The starting design was a 90-residue minibinder that sat against a bacterial acyl carrier protein, using mainly its fourth strand and first helix.

Starting design: HSNKNYTFRLESKDGKYLFELRYDGKSGLFIVSRIDRKTGETVLQLIFQSANKIEGFAKWTKRRGLLSDDFVDFLEIAAEMAKIIEELLQ

Target: MTQSISSHLNSVLVEIAAKHSFRLPQEGVKHLLKRDRELLIDVLLQEFSQTGLASDDEPNQRGVEIEQIIDFVGSIADQADSSGD

Predicted starting complex, target first:
Amino acid sequence: MTQSISSHLNSVLVEIAAKHSFRLPQEGVKHLLKRDRELLIDVLLQEFSQTGLASDDEPNQRGVEIEQIIDFVGSIADQADSSGD
Amino acid sequence: HSNKNYTFRLESKDGKYLFELRYDGKSGLFIVSRIDRKTGETVLQLIFQSANKIEGFAKWTKRRGLLSDDFVDFLEIAAEMAKIIEELLQ
Repeated sequence: MTQSISSHLNSVLVEIAAKHSFRLPQEGVKHLLKRDRELLIDVLLQEFSQTGLASDDEPNQRGVEIEQIIDFVGSIADQADSSGD
Repeated sequence: HSNKNYTFRLESKDGKYLFELRYDGKSGLFIVSRIDRKTGETVLQLIFQSANKIEGFAKWTKRRGLLSDDFVDFLEIAAEMAKIIEELLQ
């Protein structure tokens, strides 16, 4: 079952990708190759390290949003690995 | 007052990467990097304001399983090294 994200989370994804100069397809992340989805997760981790943690080891609100986006992108990678074609 | 810089590196278990902790005395930031050993290219770079932030990130990513085990082990080492650096800077 393919997951989707809210329009808010999609706008956060677009913002983070633009900040890190990562080009997203207009149709969304489902059209990225596996390699590019892995690079996107690395971009999300870079952003998380900068803005996603509060003063302790817990995510702040942006960190929770980034986690949800990582989960979404990761769910696509799992399905793509099984299909191959 | 001191703009002292520190650098610490370890190889990944498969030898493909160098893991690096760098403290930049001018910015006061810790930079943790995964570097492709053959090309010298930085393939992941994480920026932290303190040793506690490195430790928090290491705990978080360990729970999530998003990074390789040896890079997570390096993050834990980097957090301890960053604590030592902070003590030296006091």

Along the binder's strand, Leu44 rested on target Asp42, Leu46 on target Leu45 and Ser49, and Phe48 on that same serine, to which Ile47 made a backbone hydrogen bond. From the binder's helix, Phe57 and Trp60 met the patch around target Phe48, Lys53 hydrogen-bonded to the backbone of target Leu53 and Ala54, and Arg64 formed salt bridges with target Glu67 and Asp71.

All structures and outcomes here were computed, and none was measured by experiment. Residues belong to the binder unless marked as the target's.

Trial 1 made the swap Arg64→Lys. Predicted affinity increased, and the swap was kept. Lysine preserved the salt bridges to target Glu67 and Asp71 and also packed against the glutamate, which lost its hydrogen bond from Trp60. The slimmer cation may have fitted this acidic stretch of helix more closely.

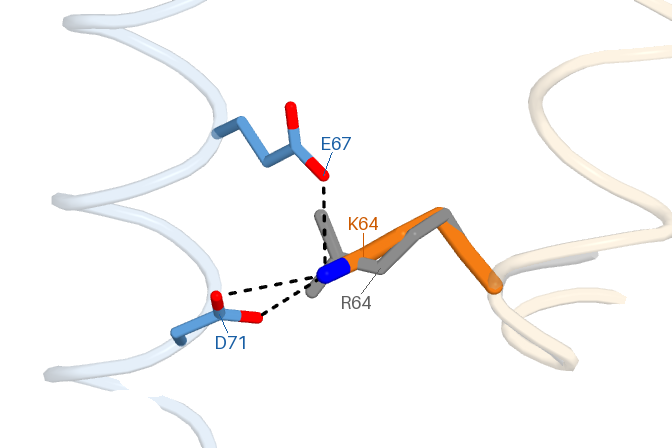
Arg64→Lys beside target Glu67 and Asp71, with the old side chain gray, the new one orange and the target residues blue. Here and below, any dashes link polar atoms that lie close in one sampled model; only those that persist from model to model count as bonds in the text.

Trial 2 added Phe19→Trp + Gln45→Glu + Asn52→Ser + Thr61→Val. Predicted binding was stronger, making this the best design so far. Unlike the asparagine, Ser52 hydrogen-bonded to target Asp57. Lys53 gained a salt bridge to that aspartate as Lys59 and Arg63 let go of it, and exchanged its hydrogen bond to target Leu53 for packing. Val61 only grazed target Leu45, Glu45 stayed marginal, and position 19 remained outside the interface. Better pairing with the loop's carboxylate was a plausible cause, though no swap was isolated.

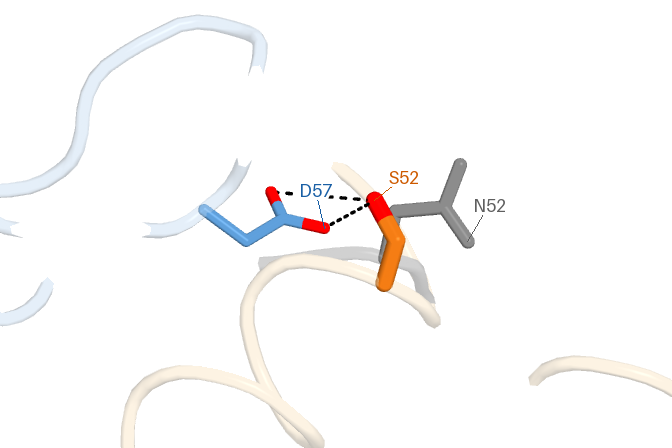
Asn52→Ser beside target Asp57.

Trial 3, Glu76→Phe, left predicted affinity about the same and was not kept. Neither side chain at this site on the second helix made steady contact with the target.

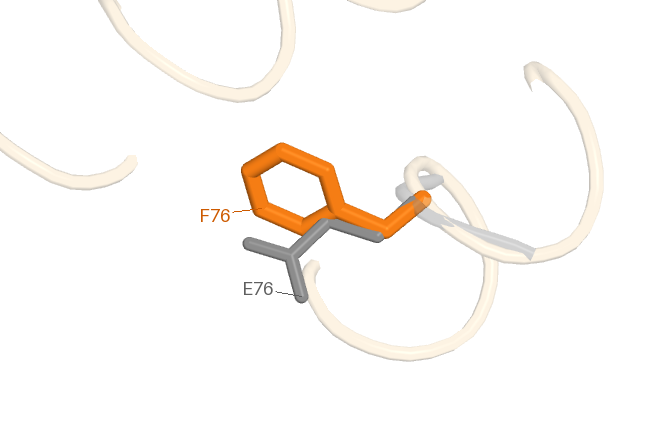
Glu76→Phe, with no target residue close enough to draw.

Trial 4 combined Arg34→Met + Leu46→Tyr + Lys53→Met + Val61→Met. The design was predicted to bind far more weakly and was dropped. Met53 still lay against target Leu53 but could not reproduce lysine's hydrogen bond to target Ala54 or its salt bridge to target Asp57. Ser52 also released that aspartate, and the like-charged Glu55 came near it. The salt bridge from Arg34 to target Asp42 disappeared. New packing by Tyr46 and Met61 apparently could not make up for the disrupted polar contacts.

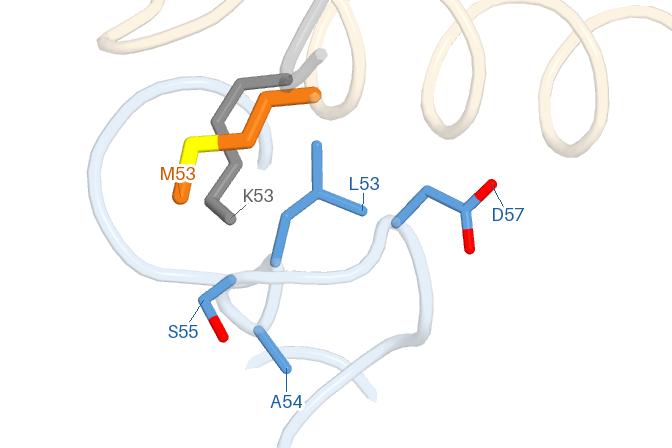
Lys53→Met beside target Leu53, Ala54, Ser55 and Asp57.

Trial 5, Leu44→Ala + Phe48→Asp, was computed to be highly unfavorable and was discarded. The binder could not be placed reliably, so its new contacts were unknown. The original residues had covered target Asp42 and Ser49. Removing their bulk while adding negative charge near an acidic target may have undermined the strand's fit.

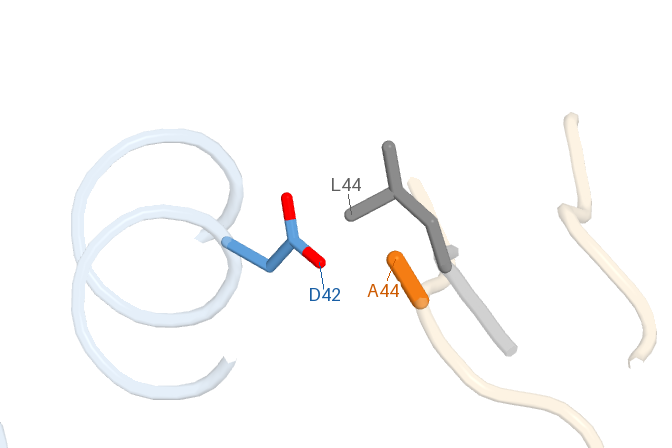
Leu44→Ala beside target Asp42.

In trial 6, Ile47→Tyr decreased predicted affinity, so isoleucine stayed. Both residues made the backbone hydrogen bond to target Ser49 and leaned on target Gln50, leaving the decline unexplained by the contacts.

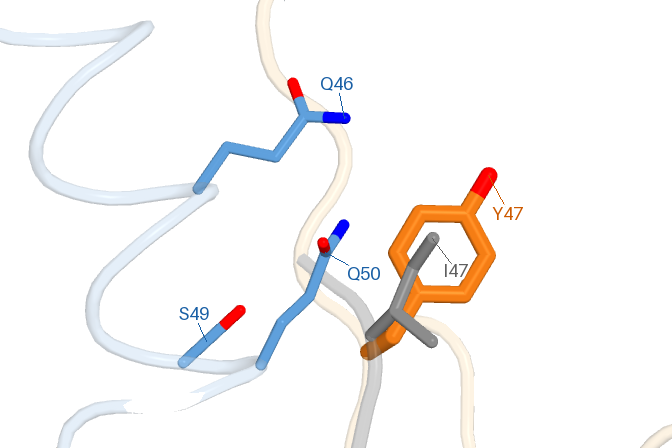
Ile47→Tyr beside target Gln46, Ser49 and Gln50.

Trial 7 tested Ile54→Leu. Predicted binding was much weaker, and the swap was rejected. Neither isomer held a contact with the target, yet Leu46 and Leu66 both came away from target Leu45. Moving the side-chain branch may have altered how the first helix packed within the binder, shifting the interface indirectly.

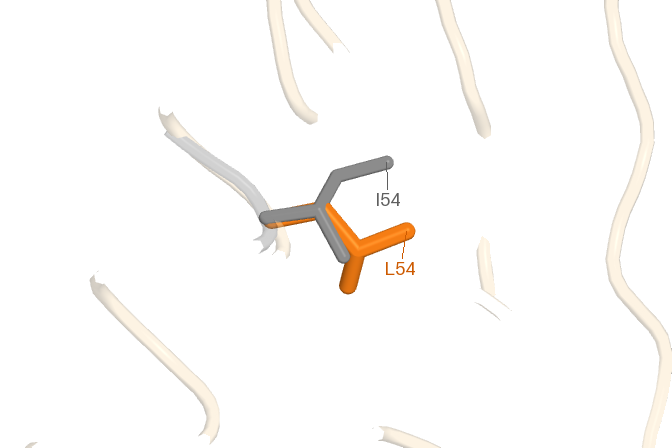
Ile54→Leu, with no target residue within drawing range.

Trial 8 introduced Gln49→Met + Phe57→Tyr + Leu66→Val + Leu67→Met. By the model, this design was far less likely to bind, and it was set aside. Tyr57 hydrogen-bonded to the backbone of target Leu45, a residue phenylalanine had packed against. The shorter Val66 scarcely reached target Leu45 and Ile70, and Leu46 also slipped off that leucine. Met67 kept its predecessor's contact, while Met49 lost only a faint one. Poorer coverage of the hydrophobic patch seemed the likeliest cause.

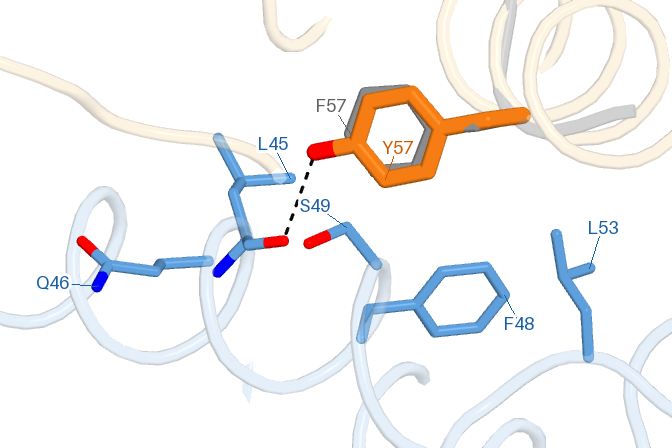
Phe57→Tyr among target Leu45, Gln46, Phe48, Ser49 and Leu53.

Trial 9 was Leu44→Met + Glu45→Thr + Lys53→Arg + Lys64→Leu. Predicted affinity decreased sharply, and none was kept. Neutral Leu64 still touched target Glu67 but gave up the salt bridges there and at target Asp71. Arg53 bonded to the target loop's backbone without pairing with target Asp57. Positions 44 and 45 behaved as before, while Trp60 shifted from target Leu45 and Glu67 toward target Leu53 and Pro59. The lost charge pairing probably contributed.

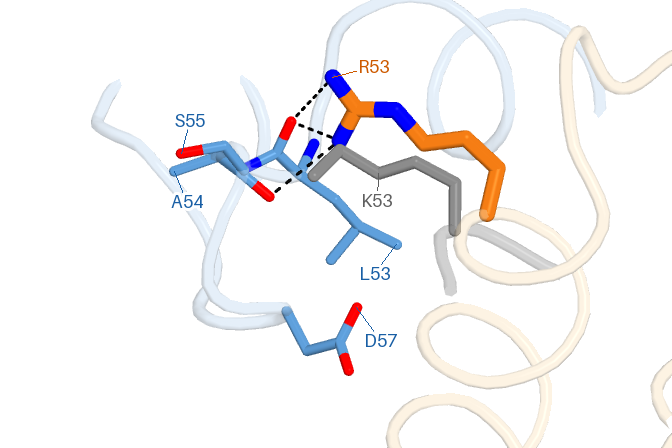
Lys53→Arg beside target Leu53, Ala54, Ser55 and Asp57.

Trial 10 paired Phe48→Asn + Trp60→Ile, and predicted binding was much weaker. The small, polar Asn48 only brushed target Ser49. Ile60 reached target Pro59 but no longer covered target Leu45, and Lys64 lost its salt bridge to target Glu67. One or both aromatic rings presumably supplied surface that the smaller residues could not, and both were retained.

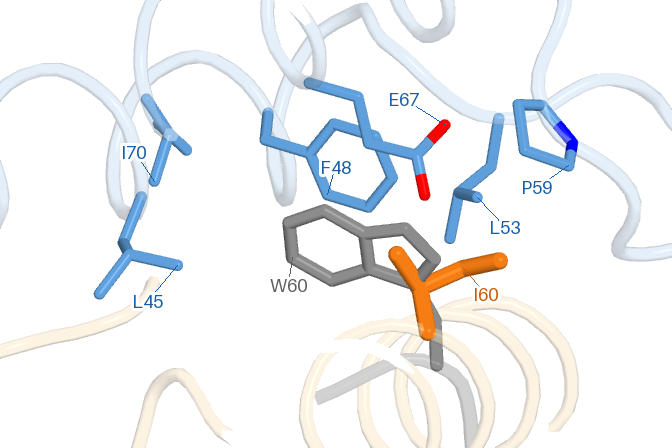
Trp60→Ile among target Leu45, Phe48, Leu53, Pro59, Glu67 and Ile70.

Trial 11, Leu46→Phe + Lys64→Arg, was computed to be unfavorable and was not adopted. Phe46 extended onto target Gln46, and the strand's backbone hydrogen bonding changed: Ile47 released target Ser49 while Glu45 engaged target Gln46. Arg64 kept the salt bridges but stopped packing against target Glu67, reversing trial 1. That reversal could have accounted for the decline, so the effect of Phe46 remained uncertain.

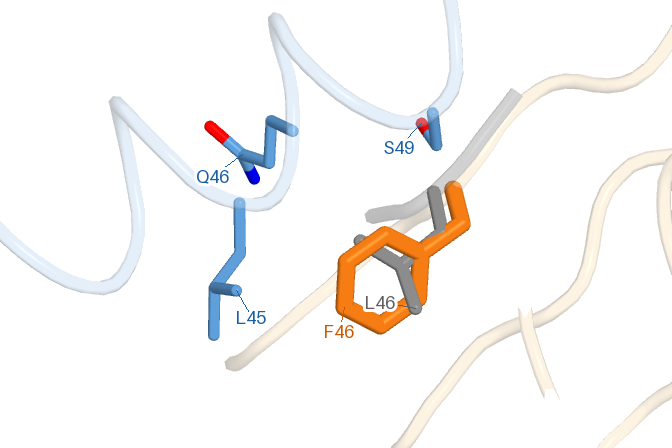
Leu46→Phe beside target Leu45, Gln46 and Ser49.

Trial 12 tested Arg34→Glu + Gly56→Ala. The result was predicted to bind more tightly and became the best design so far. Alanine's methyl group settled against target Asp57, which glycine had hardly reached. Glu34 gave up the salt bridge to target Asp42, suggesting that this pairing was dispensable, and Leu66 left target Leu45. Alanine may have filled a small gap and steadied the helix, but the swaps were not tested separately.

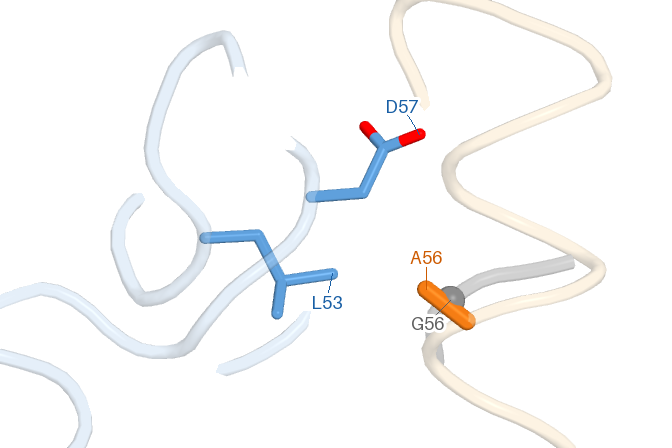
Gly56→Ala beside target Leu53 and Asp57.

With Val43→His + Phe57→Gly in trial 13, predicted affinity decreased, and the pair was dropped. His43, like valine, only skimmed target Asp42. Gly57 lacked the ring that had covered target Leu45, Phe48 and Ser49, probably the main cost. A new backbone hydrogen bond between Ile47 and target Gln50, and packing of Ala56 against target Leu53, may have softened the loss.

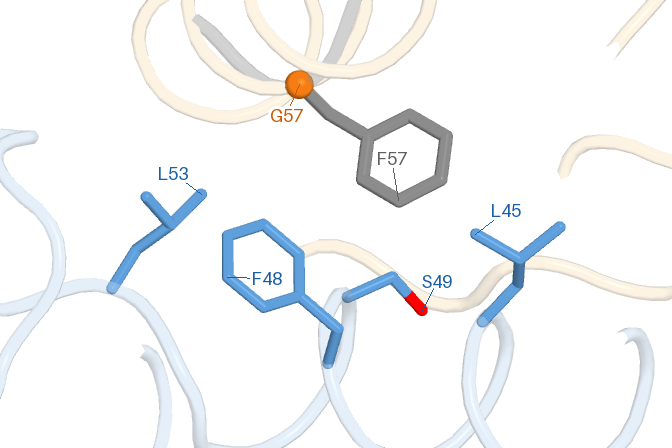
Phe57→Gly among target Leu45, Phe48, Ser49 and Leu53.

Trial 14 made the swap Ile54→Val. Predicted binding was essentially unchanged, so isoleucine remained. Neither residue engaged the target. Valine and isoleucine both branch at the beta carbon, unlike the leucine of trial 7, which suggested that this shape mattered to the binder's own packing.

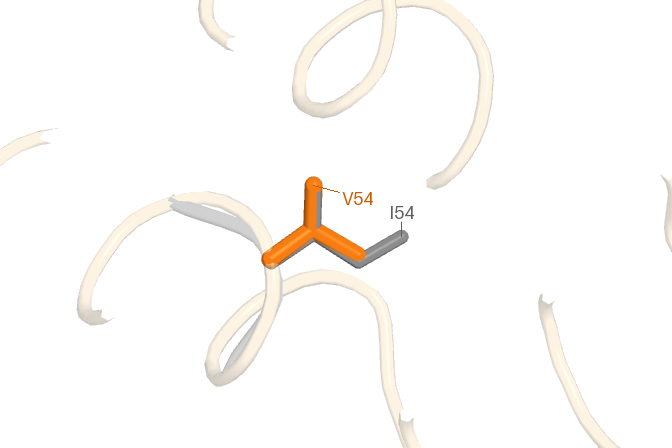
Ile54→Val, with no target residue near enough to show.

Trial 15, Glu87→Lys, was computed to be roughly neutral and was not carried forward. This second-helix position had no steady target contact with either charge. Positive charge away from the interface seemed to offer little, even against an acidic protein.

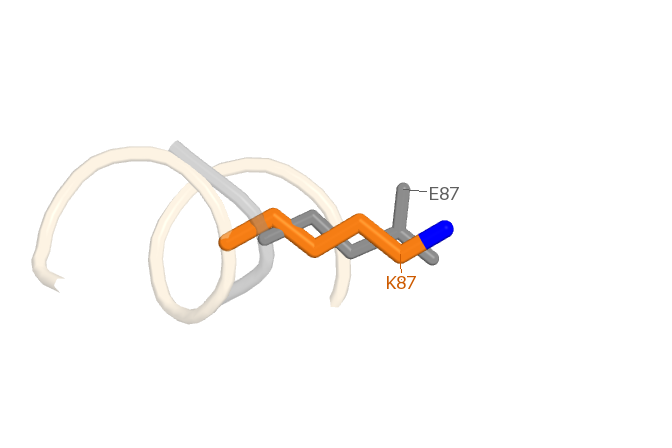
Glu87→Lys, with no target residue close enough to draw.

Trial 16 combined Leu46→Tyr + Ile47→Tyr + Lys53→Glu + Lys64→Tyr. The model made this design far less likely to bind, and it was discarded. No dependable arrangement of the complex emerged, so new contacts could not be read. Both lysines had paired with target carboxylates, and their removal was a plausible cause, alongside a swap at position 47 that had already been unfavorable alone.

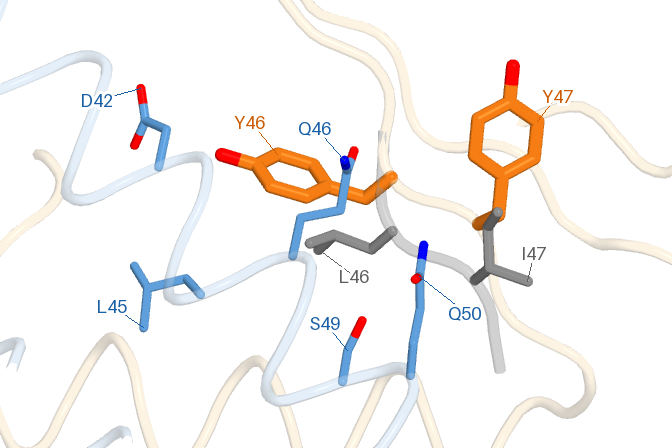
Leu46→Tyr + Ile47→Tyr beside target Asp42, Leu45, Gln46, Ser49 and Gln50.

Trial 17 was Leu46→Val + Ile47→Met + Phe48→Leu + Ala56→Phe. Predicted affinity decreased steeply, and the set was rejected. Val46 fell short of target Leu45 and Met47 lost its packing against target Gln50, although Leu48 still met target Ser49. Phe56 left target Asp57 for target Phe48, Leu53 and Pro59. The new ring either fitted poorly or could not offset the thinner packing along the strand.

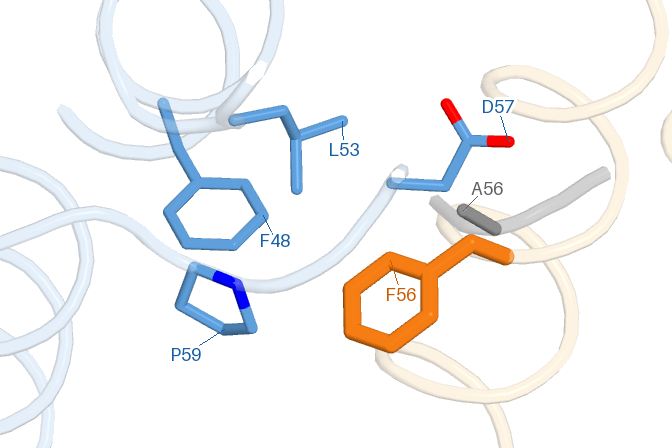
Ala56→Phe among target Phe48, Leu53, Asp57 and Pro59.

Trial 18 tested Lys53→Glu alone. The design was predicted to bind much more weakly, and lysine stayed. Glutamate only grazed target Ser49 and Leu53, losing the hydrogen bond to the backbone of target Ala54 and the salt bridge to target Asp57. Leu46 also lifted off target Leu45. A carboxylate cannot donate to a backbone carbonyl and repels aspartate, which likely explained the mismatch with this loop.

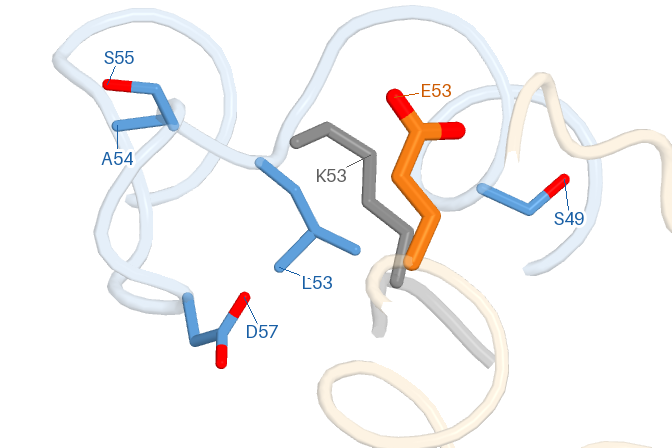
Lys53→Glu beside target Ser49, Leu53, Ala54, Ser55 and Asp57.

Trial 19, Leu46→Val + Phe48→Asn, was computed to be strongly unfavorable and was not kept. Val46 again failed to reach target Leu45, and Asn48 made only glancing contact with target Ser49. Leu66 returned to target Leu45, but this apparently did not replace the strand's lost hydrophobic bulk.

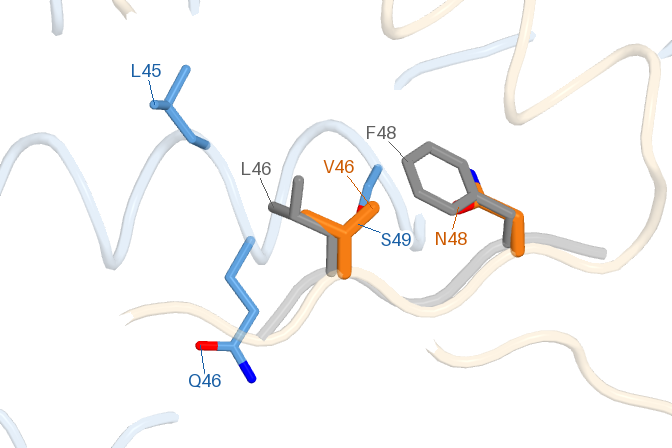
Leu46→Val + Phe48→Asn beside target Leu45, Gln46 and Ser49.

The best design overall came from trial 12 and carried Phe19→Trp + Arg34→Glu + Gln45→Glu + Asn52→Ser + Gly56→Ala + Thr61→Val + Arg64→Lys. Its predicted binding was far stronger than that of the starting design, and its interface was modelled with confidence.

Final design: HSNKNYTFRLESKDGKYLWELRYDGKSGLFIVSEIDRKTGETVLELIFQSASKIEAFAKWVKRKGLLSDDFVDFLEIAAEMAKIIEELLQ

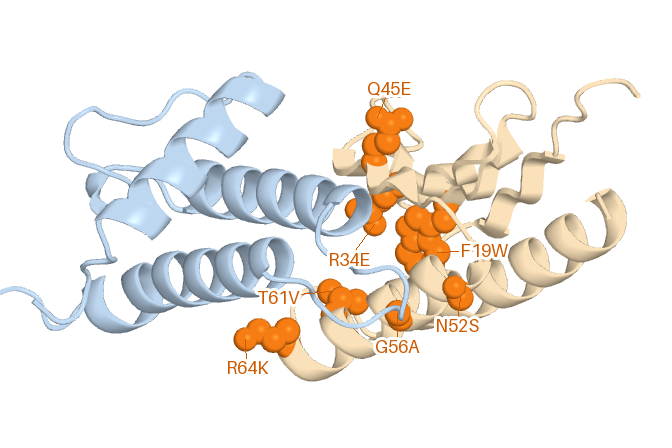
The final complex, with the target pale blue, the binder pale orange and the side chains that differ from the start as orange spheres.

Against this target, the predictions favored a hydrophobic center flanked by well-placed positive charges. Leu46, Phe48, Phe57 and Trp60 covered the helical face around target Leu45, Phe48 and Ser49, with leucines at binder positions 44, 66 and 67 extending the patch and Ile47 adding a backbone hydrogen bond. On one flank, Lys64 paired with target Glu67 and Asp71 and did better than arginine. On the other, Lys53 held the target loop at Ala54 and Asp57. Small residues beside it, a hydrogen-bonding serine at 52 and alanine at 56, belonged to favorable combinations, though neither was tested alone.

The predictions disfavored an acid at binder position 53, tyrosine at 47, and leucine in place of a beta-branched residue at 54, even though that site lay off the interface. They also went against combinations that shrank the central hydrophobic side chains or gave up the lysines' salt bridges, and extra bulk elsewhere did not rescue those designs.